# Shaping a minibinder against MJ0241

The starting design is a helical, 66-residue minibinder set against MJ0241, an uncharacterized protein from Methanocaldococcus jannaschii. Every structure and binding effect described here is computed, not measured.

Target sequence: MKVVGLTKKIMEHLKEPITIKELAKKLNMHPKNLDVKIRVLRDLGLVETKKGRNGGVRLTKEGLYLLEKGEITLGSLKLQIVAKDRIGLLADITSRISKIGGNITSTVLEREGDEVIIYLVVENVDKDEIKNTLEDVVEKISILW

Starting binder: MTVEEFFREIENLSFRRQIAALGLYAMDSDDKEFIRRAREEVKKRAEKLGEKPLEALLEFLREKLQ

Folding the sequences together gives this model.
Amino acid sequence: MKVVGLTKKIMEHLKEPITIKELAKKLNMHPKNLDVKIRVLRDLGLVETKKGRNGGVRLTKEGLYLLEKGEITLGSLKLQIVAKDRIGLLADITSRISKIGGNITSTVLEREGDEVIIYLVVENVDKDEIKNTLEDVVEKISILW
Amino acid sequence: MTVEEFFREIENLSFRRQIAALGLYAMDSDDKEFIRRAREEVKKRAEKLGEKPLEALLEFLREKLQ
Repeated sequence: MKVVGLTKKIMEHLKEPITIKELAKKLNMHPKNLDVKIRVLRDLGLVETKKGRNGGVRLTKEGLYLLEKGEITLGSLKLQIVAKDRIGLLADITSRISKIGGNITSTVLEREGDEVIIYLVVENVDKDEIKNTLEDVVEKISILW
Repeated sequence: MTVEEFFREIENLSFRRQIAALGLYAMDSDDKEFIRRAREEVKKRAEKLGEKPLEALLEFLREKLQ
């Protein structure tokens, strides 16, 4: 699953049955990549399939419960960021995350030589959004969880 | 690092929800140690619940480990 934001977005479209082709179109995703995620959600008991002409994919009762109660702790990413140390580095990183709607809930910064290793916990963004907004200011981004 | 930290965050959830958290976070992780441990712990919890073997999840995580 990519980021909590994408998983939540997928589940929000599954309150009523929908085919994988139609959902992939709505989410601008390749149907094969979406199918993999749907099969995993089905394994987790959050999604089910219905056969027939009015069939498709929809949330189970458990999937709907987790979506509605907000008990999905899946809204956060833990990131490791490596960048060259400079004045304003952390401010630049945090400002860019804020502009794409990310909510930073934890920050730990460590120095190693002329580099900085920054550990962030961020809500409401996916990993591709983070990578895109930071790609020209950091050397490396890793998703820890 | 932080598999144990993650386990503390989810320990009060039901086993089914712990499986969901482990599976969904491991799918997006770049940390192979987290992915490997999450795959093991998902299997253990599914066995305790007496449920089907989560084939799509476990295969997805296996491919990430290669």

In binder helix 2, Leu24 rests on target Met1, Leu44 and Leu46, while Arg17 forms salt bridges with target Glu62 and Glu71. The following loop pairs with the backbone of target Ile143. Binder helix 4 opens with backbone hydrogen bonds to target Asp43, then lays Leu57 and Phe60 against target Val40.

## Helix 2 and its flanking loops

Problem: Does L13T/D28I make this a better or a worse binder?

Solution: Probably worse, by prediction. In the binder, loop residue Thr13 settles against target Leu74 and Asn124, while Ile28, like the aspartate before it, only grazes the target. The pose shifts and binder Leu57 leaves target Val40, a possible cost.

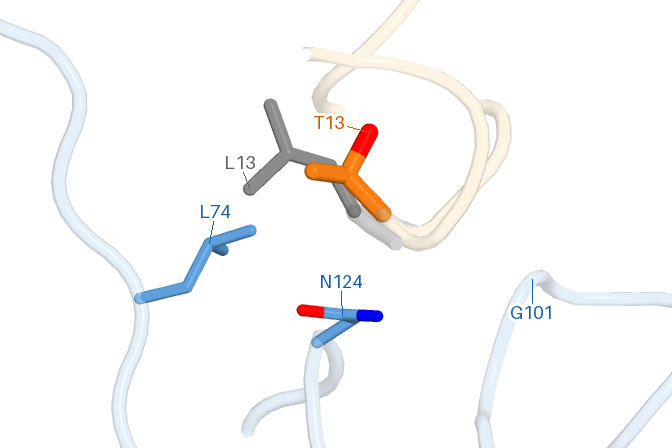
L13T is shown with the old side chain gray, the new one orange, and target Leu74, Gly101 and Asn124 blue. Dashes in these pictures mark polar contacts in a single prediction; the discussion ignores those that don't recur across predictions.

Problem: What does I19V do to the strength of the complex?

Solution: Nothing notable is predicted. Either side chain only brushes target Leu44, so trimming a carbon plausibly matters little. The starting binder remains the working design.

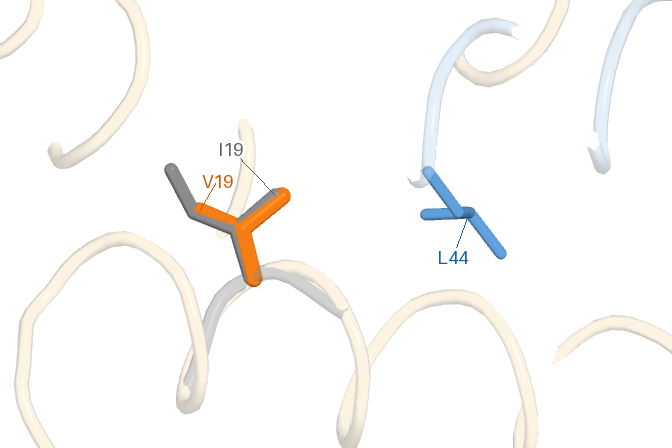
I19V is shown beside target Leu44.

Problem: Does binding survive L24F/L54Y intact?

Solution: Yes, predicted binding is about the same. The larger binder Phe24 keeps target Leu46 and trades its other partners for target Val3, Thr7, Met11 and Leu66. Binder Tyr54 lies against target Asp43, as leucine does. Both rings seem to fit without a net benefit.

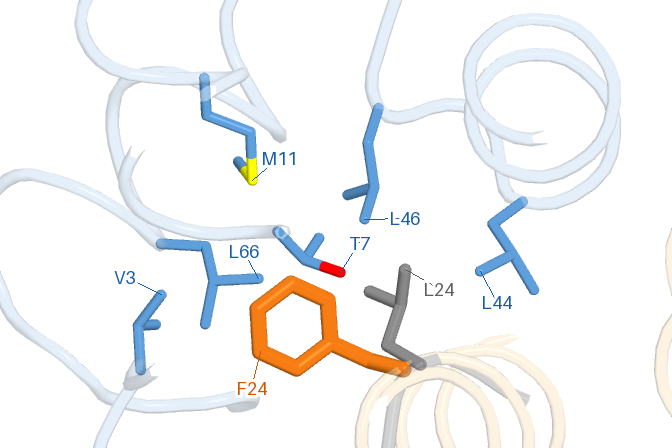
L24F is shown among target Val3, Thr7, Met11, Leu44, Leu46 and Leu66.

Problem: How does D30K/D31F affect recognition of the target?

Solution: Predicted recognition suffers severely. Both of these binder loop aspartates hydrogen-bond to the backbone of target Ile143. Replacing them with a positive charge and a ring may disrupt that pairing, but no reliable pose emerges to confirm it.

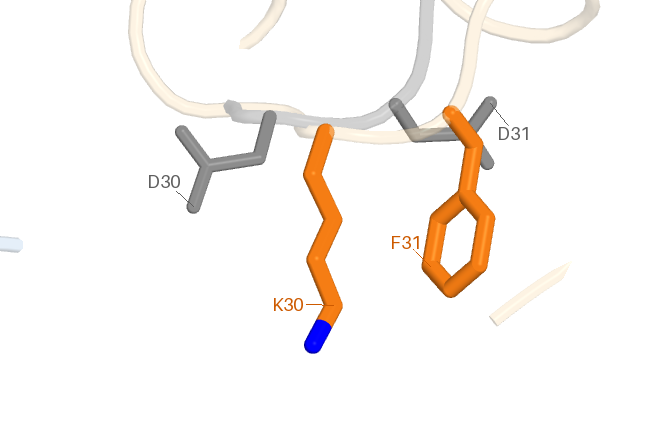
D30K/D31F is shown with no target residue near enough to draw.

Problem: Does the D31V variant lose affinity for the target?

Solution: Yes, predicted affinity falls. Binder Asp31 pairs with target Ile143 and leans on target Leu144, whereas valine holds no lasting contact and the binder sits differently. A branched, nonpolar side chain may favor the wrong loop shape for backbone pairing.

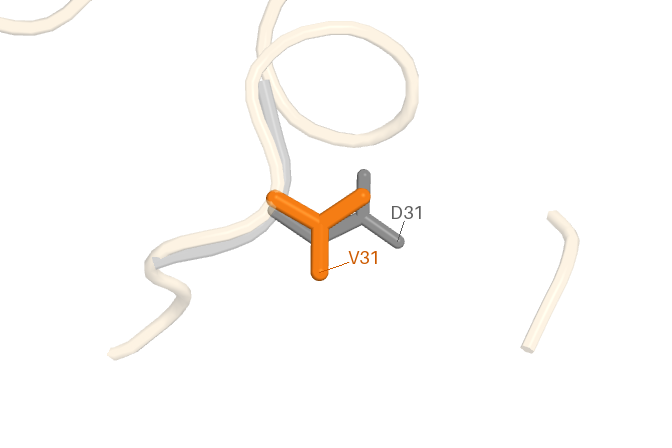
D31V is shown with no target residue within drawing range.

## Helix 4 and positions across the binding face

Problem: Could you assess whether I19Y/A56R gives a better or a worse binder?

Solution: A worse one is predicted. Binder Tyr19 reaches target Leu74, but Arg56, near the start of helix 4, puts a positive charge beside target Arg39. Binder residues 55 and 57 lose their backbone bonds to target Asp43. Repulsion may contribute, though neither substitution is tested alone.

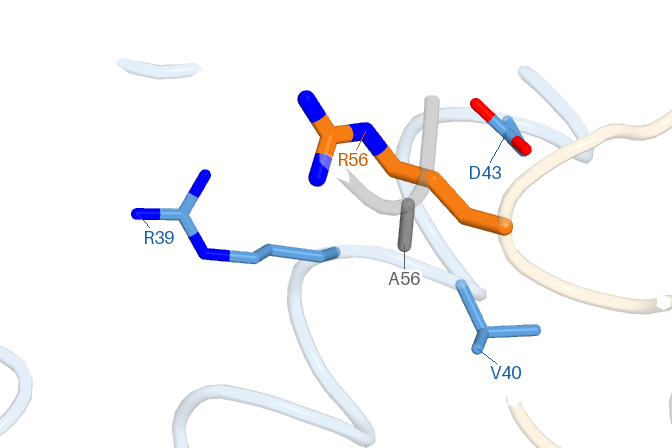
A56R is shown with target Arg39, Val40 and Asp43.

Problem: What does D28Q do to the strength of the complex?

Solution: Its computed strength hardly changes. The longer, neutral binder Gln28 hydrogen-bonds to the backbone of target Lys2, but the shifted pose breaks the bridge from binder Arg17 to target Glu62. Gains and losses may cancel.

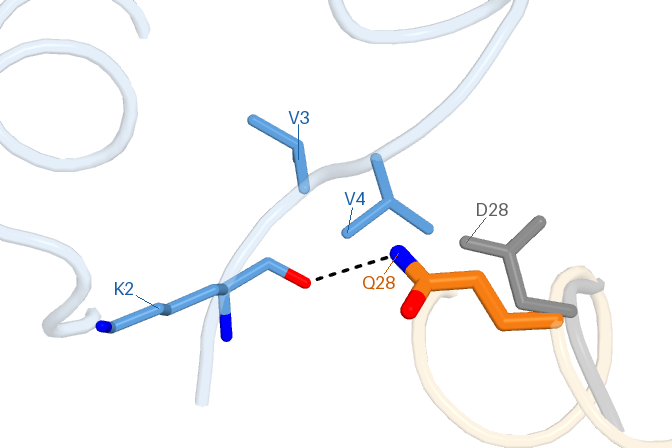
D28Q is shown with target Lys2, Val3 and Val4.

Problem: Does binding survive T2W/L57K intact?

Solution: No, it is predicted to weaken. Near the binder's amino terminus, Trp2 gains packing with target Lys78, Leu144 and Trp145. Binder Lys57, however, gives up leucine's contact with target Val40 and its backbone bond to target Asp43. A charge seems poorly suited to covering valine.

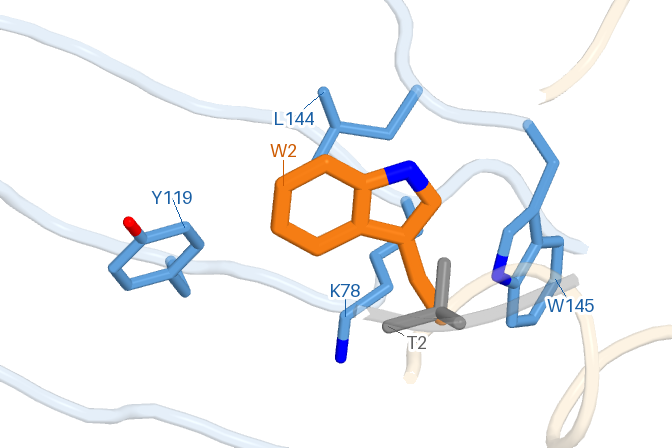
T2W is shown with target Lys78, Tyr119, Leu144 and Trp145.

Problem: What is the effect of D28K/L57Y on recognition?

Solution: Modelled recognition suffers greatly. The pair reverses a charge at the end of binder helix 2 and puts a ring where binder Leu57 meets target Val40. Without a dependable pose, contacts cannot explain the result.

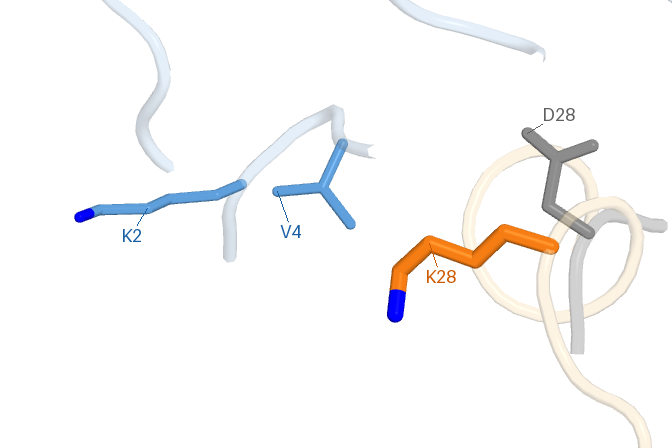
D28K is shown near target Lys2 and Val4.

Problem: Does the Y25Q/L54K variant lose affinity?

Solution: Yes, a large loss is predicted. Binder Tyr25 originally covers target Leu74 and Trp145, and binder Leu54 touches target Asp43. Losing the aromatic surface may matter, but the new pose is too uncertain to tell.

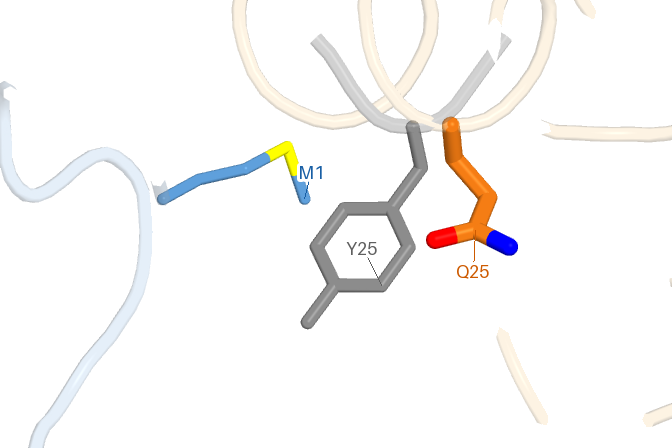
Y25Q is shown near target Met1.

Problem: Is the binder better or worse with R17V/L54H?

Solution: Neither; it is predicted to stay comparable. Binder position 17 exchanges its salt bridges for nonpolar contact with target Ile72 and Leu74, while binder His54 stays against target Asp43. Those bridges appear replaceable. The working design is still the starting one.

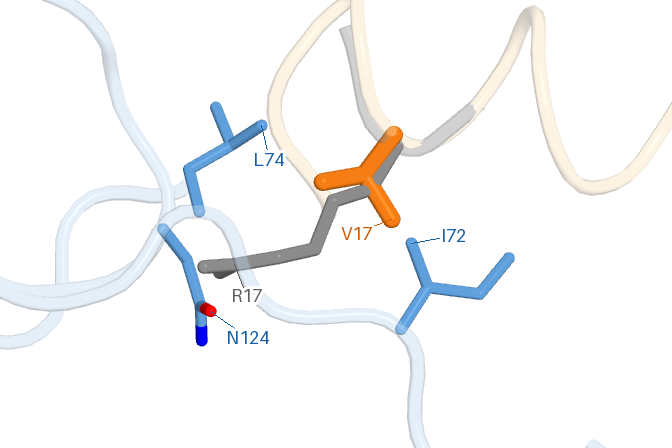
R17V is shown with target Ile72, Leu74 and Asn124.

Problem: What does E55S do to the strength of the complex?

Solution: It strengthens the modelled complex, and E55S enters the working design. Both residues bond to target Asp43 through the backbone, so that contact does not explain the gain. Serine may help by removing a negative charge near the aspartate, or by capping the start of helix 4.

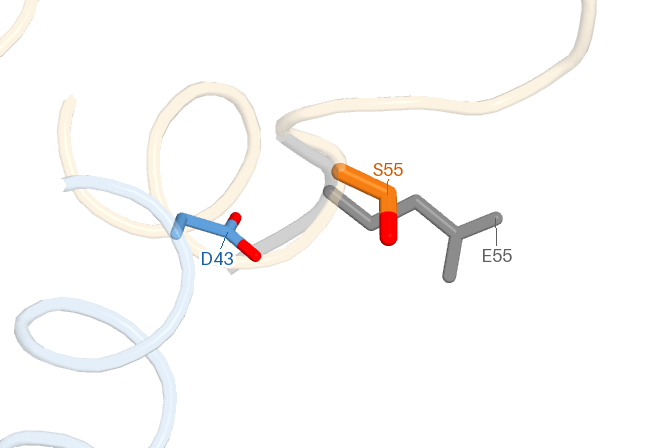
E55S is shown beside target Asp43.

## Where helices 2 and 4 meet the target

Problem: Does binding survive Y25Q/L57F intact?

Solution: No, predicted binding weakens. In the working design, binder Tyr25 now rests on target Met1 and bonds to its backbone. Glutamine instead engages target Gly75 and Trp145. Binder Phe57 keeps target Asp43 and Leu44 and adds target Val40, so suspicion leans toward the lost tyrosine, without proof.

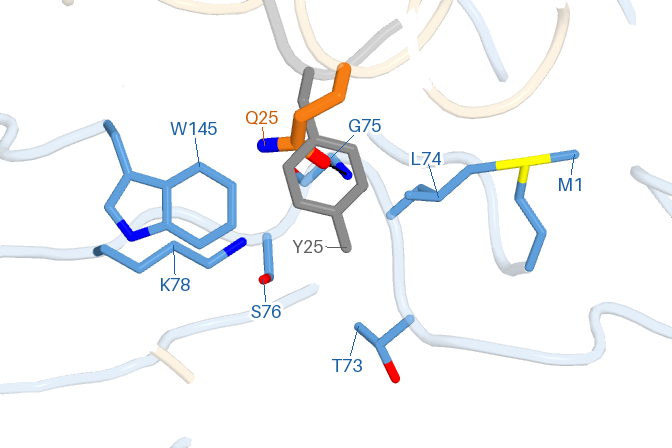
Y25Q is shown with target residues including Met1, Leu74, Gly75 and Trp145.

Problem: How does Y25K/L54P change recognition of the target?

Solution: Recognition is expected to suffer. Binder Lys25 still touches target Met1 but lacks tyrosine's hydrogen bond, and binder Pro54 stays on target Asp43. Binder Arg17 also parts from target Glu62. Either lost interaction could contribute.

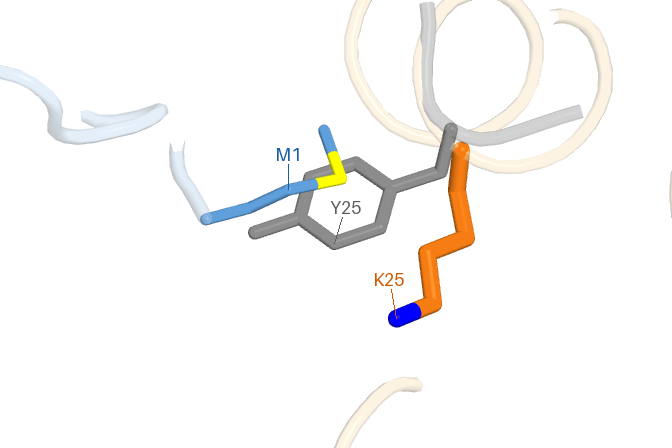
Y25K is shown beside target Met1.

Problem: Does the A20I/L54P variant lose affinity?

Solution: No, it gains predicted affinity, and both substitutions are kept. Binder Ala20 scarcely reaches target Leu44 and Ile72, whereas isoleucine presses on target Leu46. Binder Pro54 only skims target Asp43. The pose shifts, bringing binder helix 1 onto target Met1. Fuller nonpolar packing and a stiffer loop are both plausible causes.

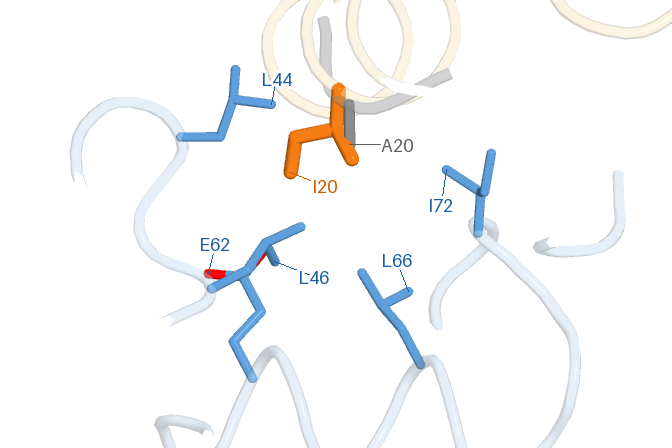
A20I is shown with target Leu44, Leu46, Glu62, Leu66 and Ile72.

Problem: Does F15N/D28L yield a better or a worse binder?

Solution: A better one, by prediction, and both join the working design. Binder position 15 has no stable target contact before or after. Binder Asp28, by now hydrogen-bonded to target Leu6 and Thr7, becomes a leucine lying on target Val4, and binder Leu24 gains target Leu44 and Ile72. This packing may help, but the paired change leaves the credit unsettled.

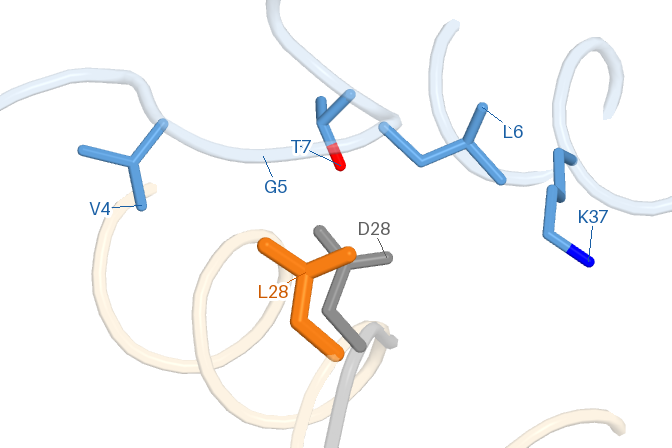
D28L is shown with target Val4, Gly5, Leu6, Thr7 and Lys37.

Problem: What does L28Q/A56H do to the strength of the complex?

Solution: It weakens the predicted complex. Polar binder Gln28 makes only glancing contacts where leucine sits on target Val4. Binder His56 adds a hydrogen bond to target Asp43, yet helix 1 residues Phe6, Glu9 and Ile10 leave target Met1. The lost packing may outweigh the new bond.

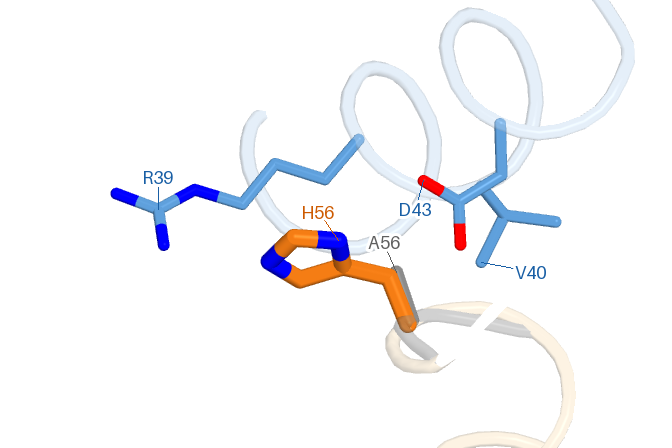
A56H is shown with target Arg39, Val40 and Asp43.

## The whole interface

The best design carries F15N/A20I/D28L/L54P/E55S. It is predicted to bind far better than the start, with a confidently modelled interface.

Final binder: MTVEEFFREIENLSNRRQIIALGLYAMLSDDKEFIRRAREEVKKRAEKLGEKPPSALLEFLREKLQ

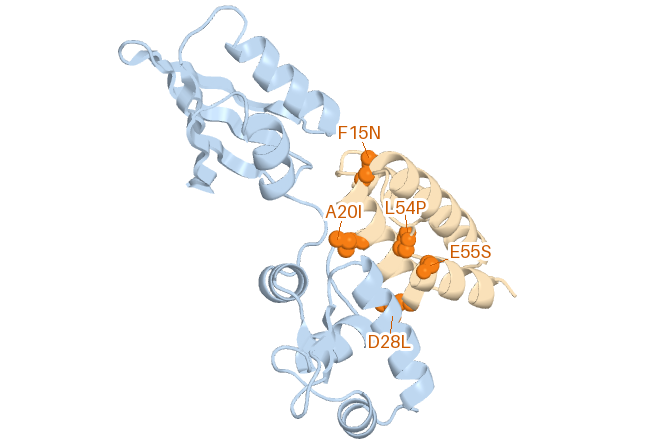
The final complex is shown with the target pale blue, the binder pale orange and the substituted side chains as orange spheres.

The predictions favor a nonpolar face on binder helix 2: Ile20 and Leu24 against target Leu46, Met27 against target Val40, and Leu28 against target Val4. Binder Tyr25 and helix 1 cover target Met1. Binder Arg16 and Arg17 pair with target Glu62, although position 17 tolerates valine in one paired design.

They also favor a helix 4 that offers its opening backbone to target Asp43, with small Ser55 and Ala56 followed by hydrophobic Leu57 and Phe60 over target Val40.

They argue against valine in place of binder Asp31, at least in the starting pose. More tentatively, since the evidence comes from paired substitutions, they disfavor replacing binder Tyr25 or Leu57, or putting a bulky or positive side chain at binder position 56.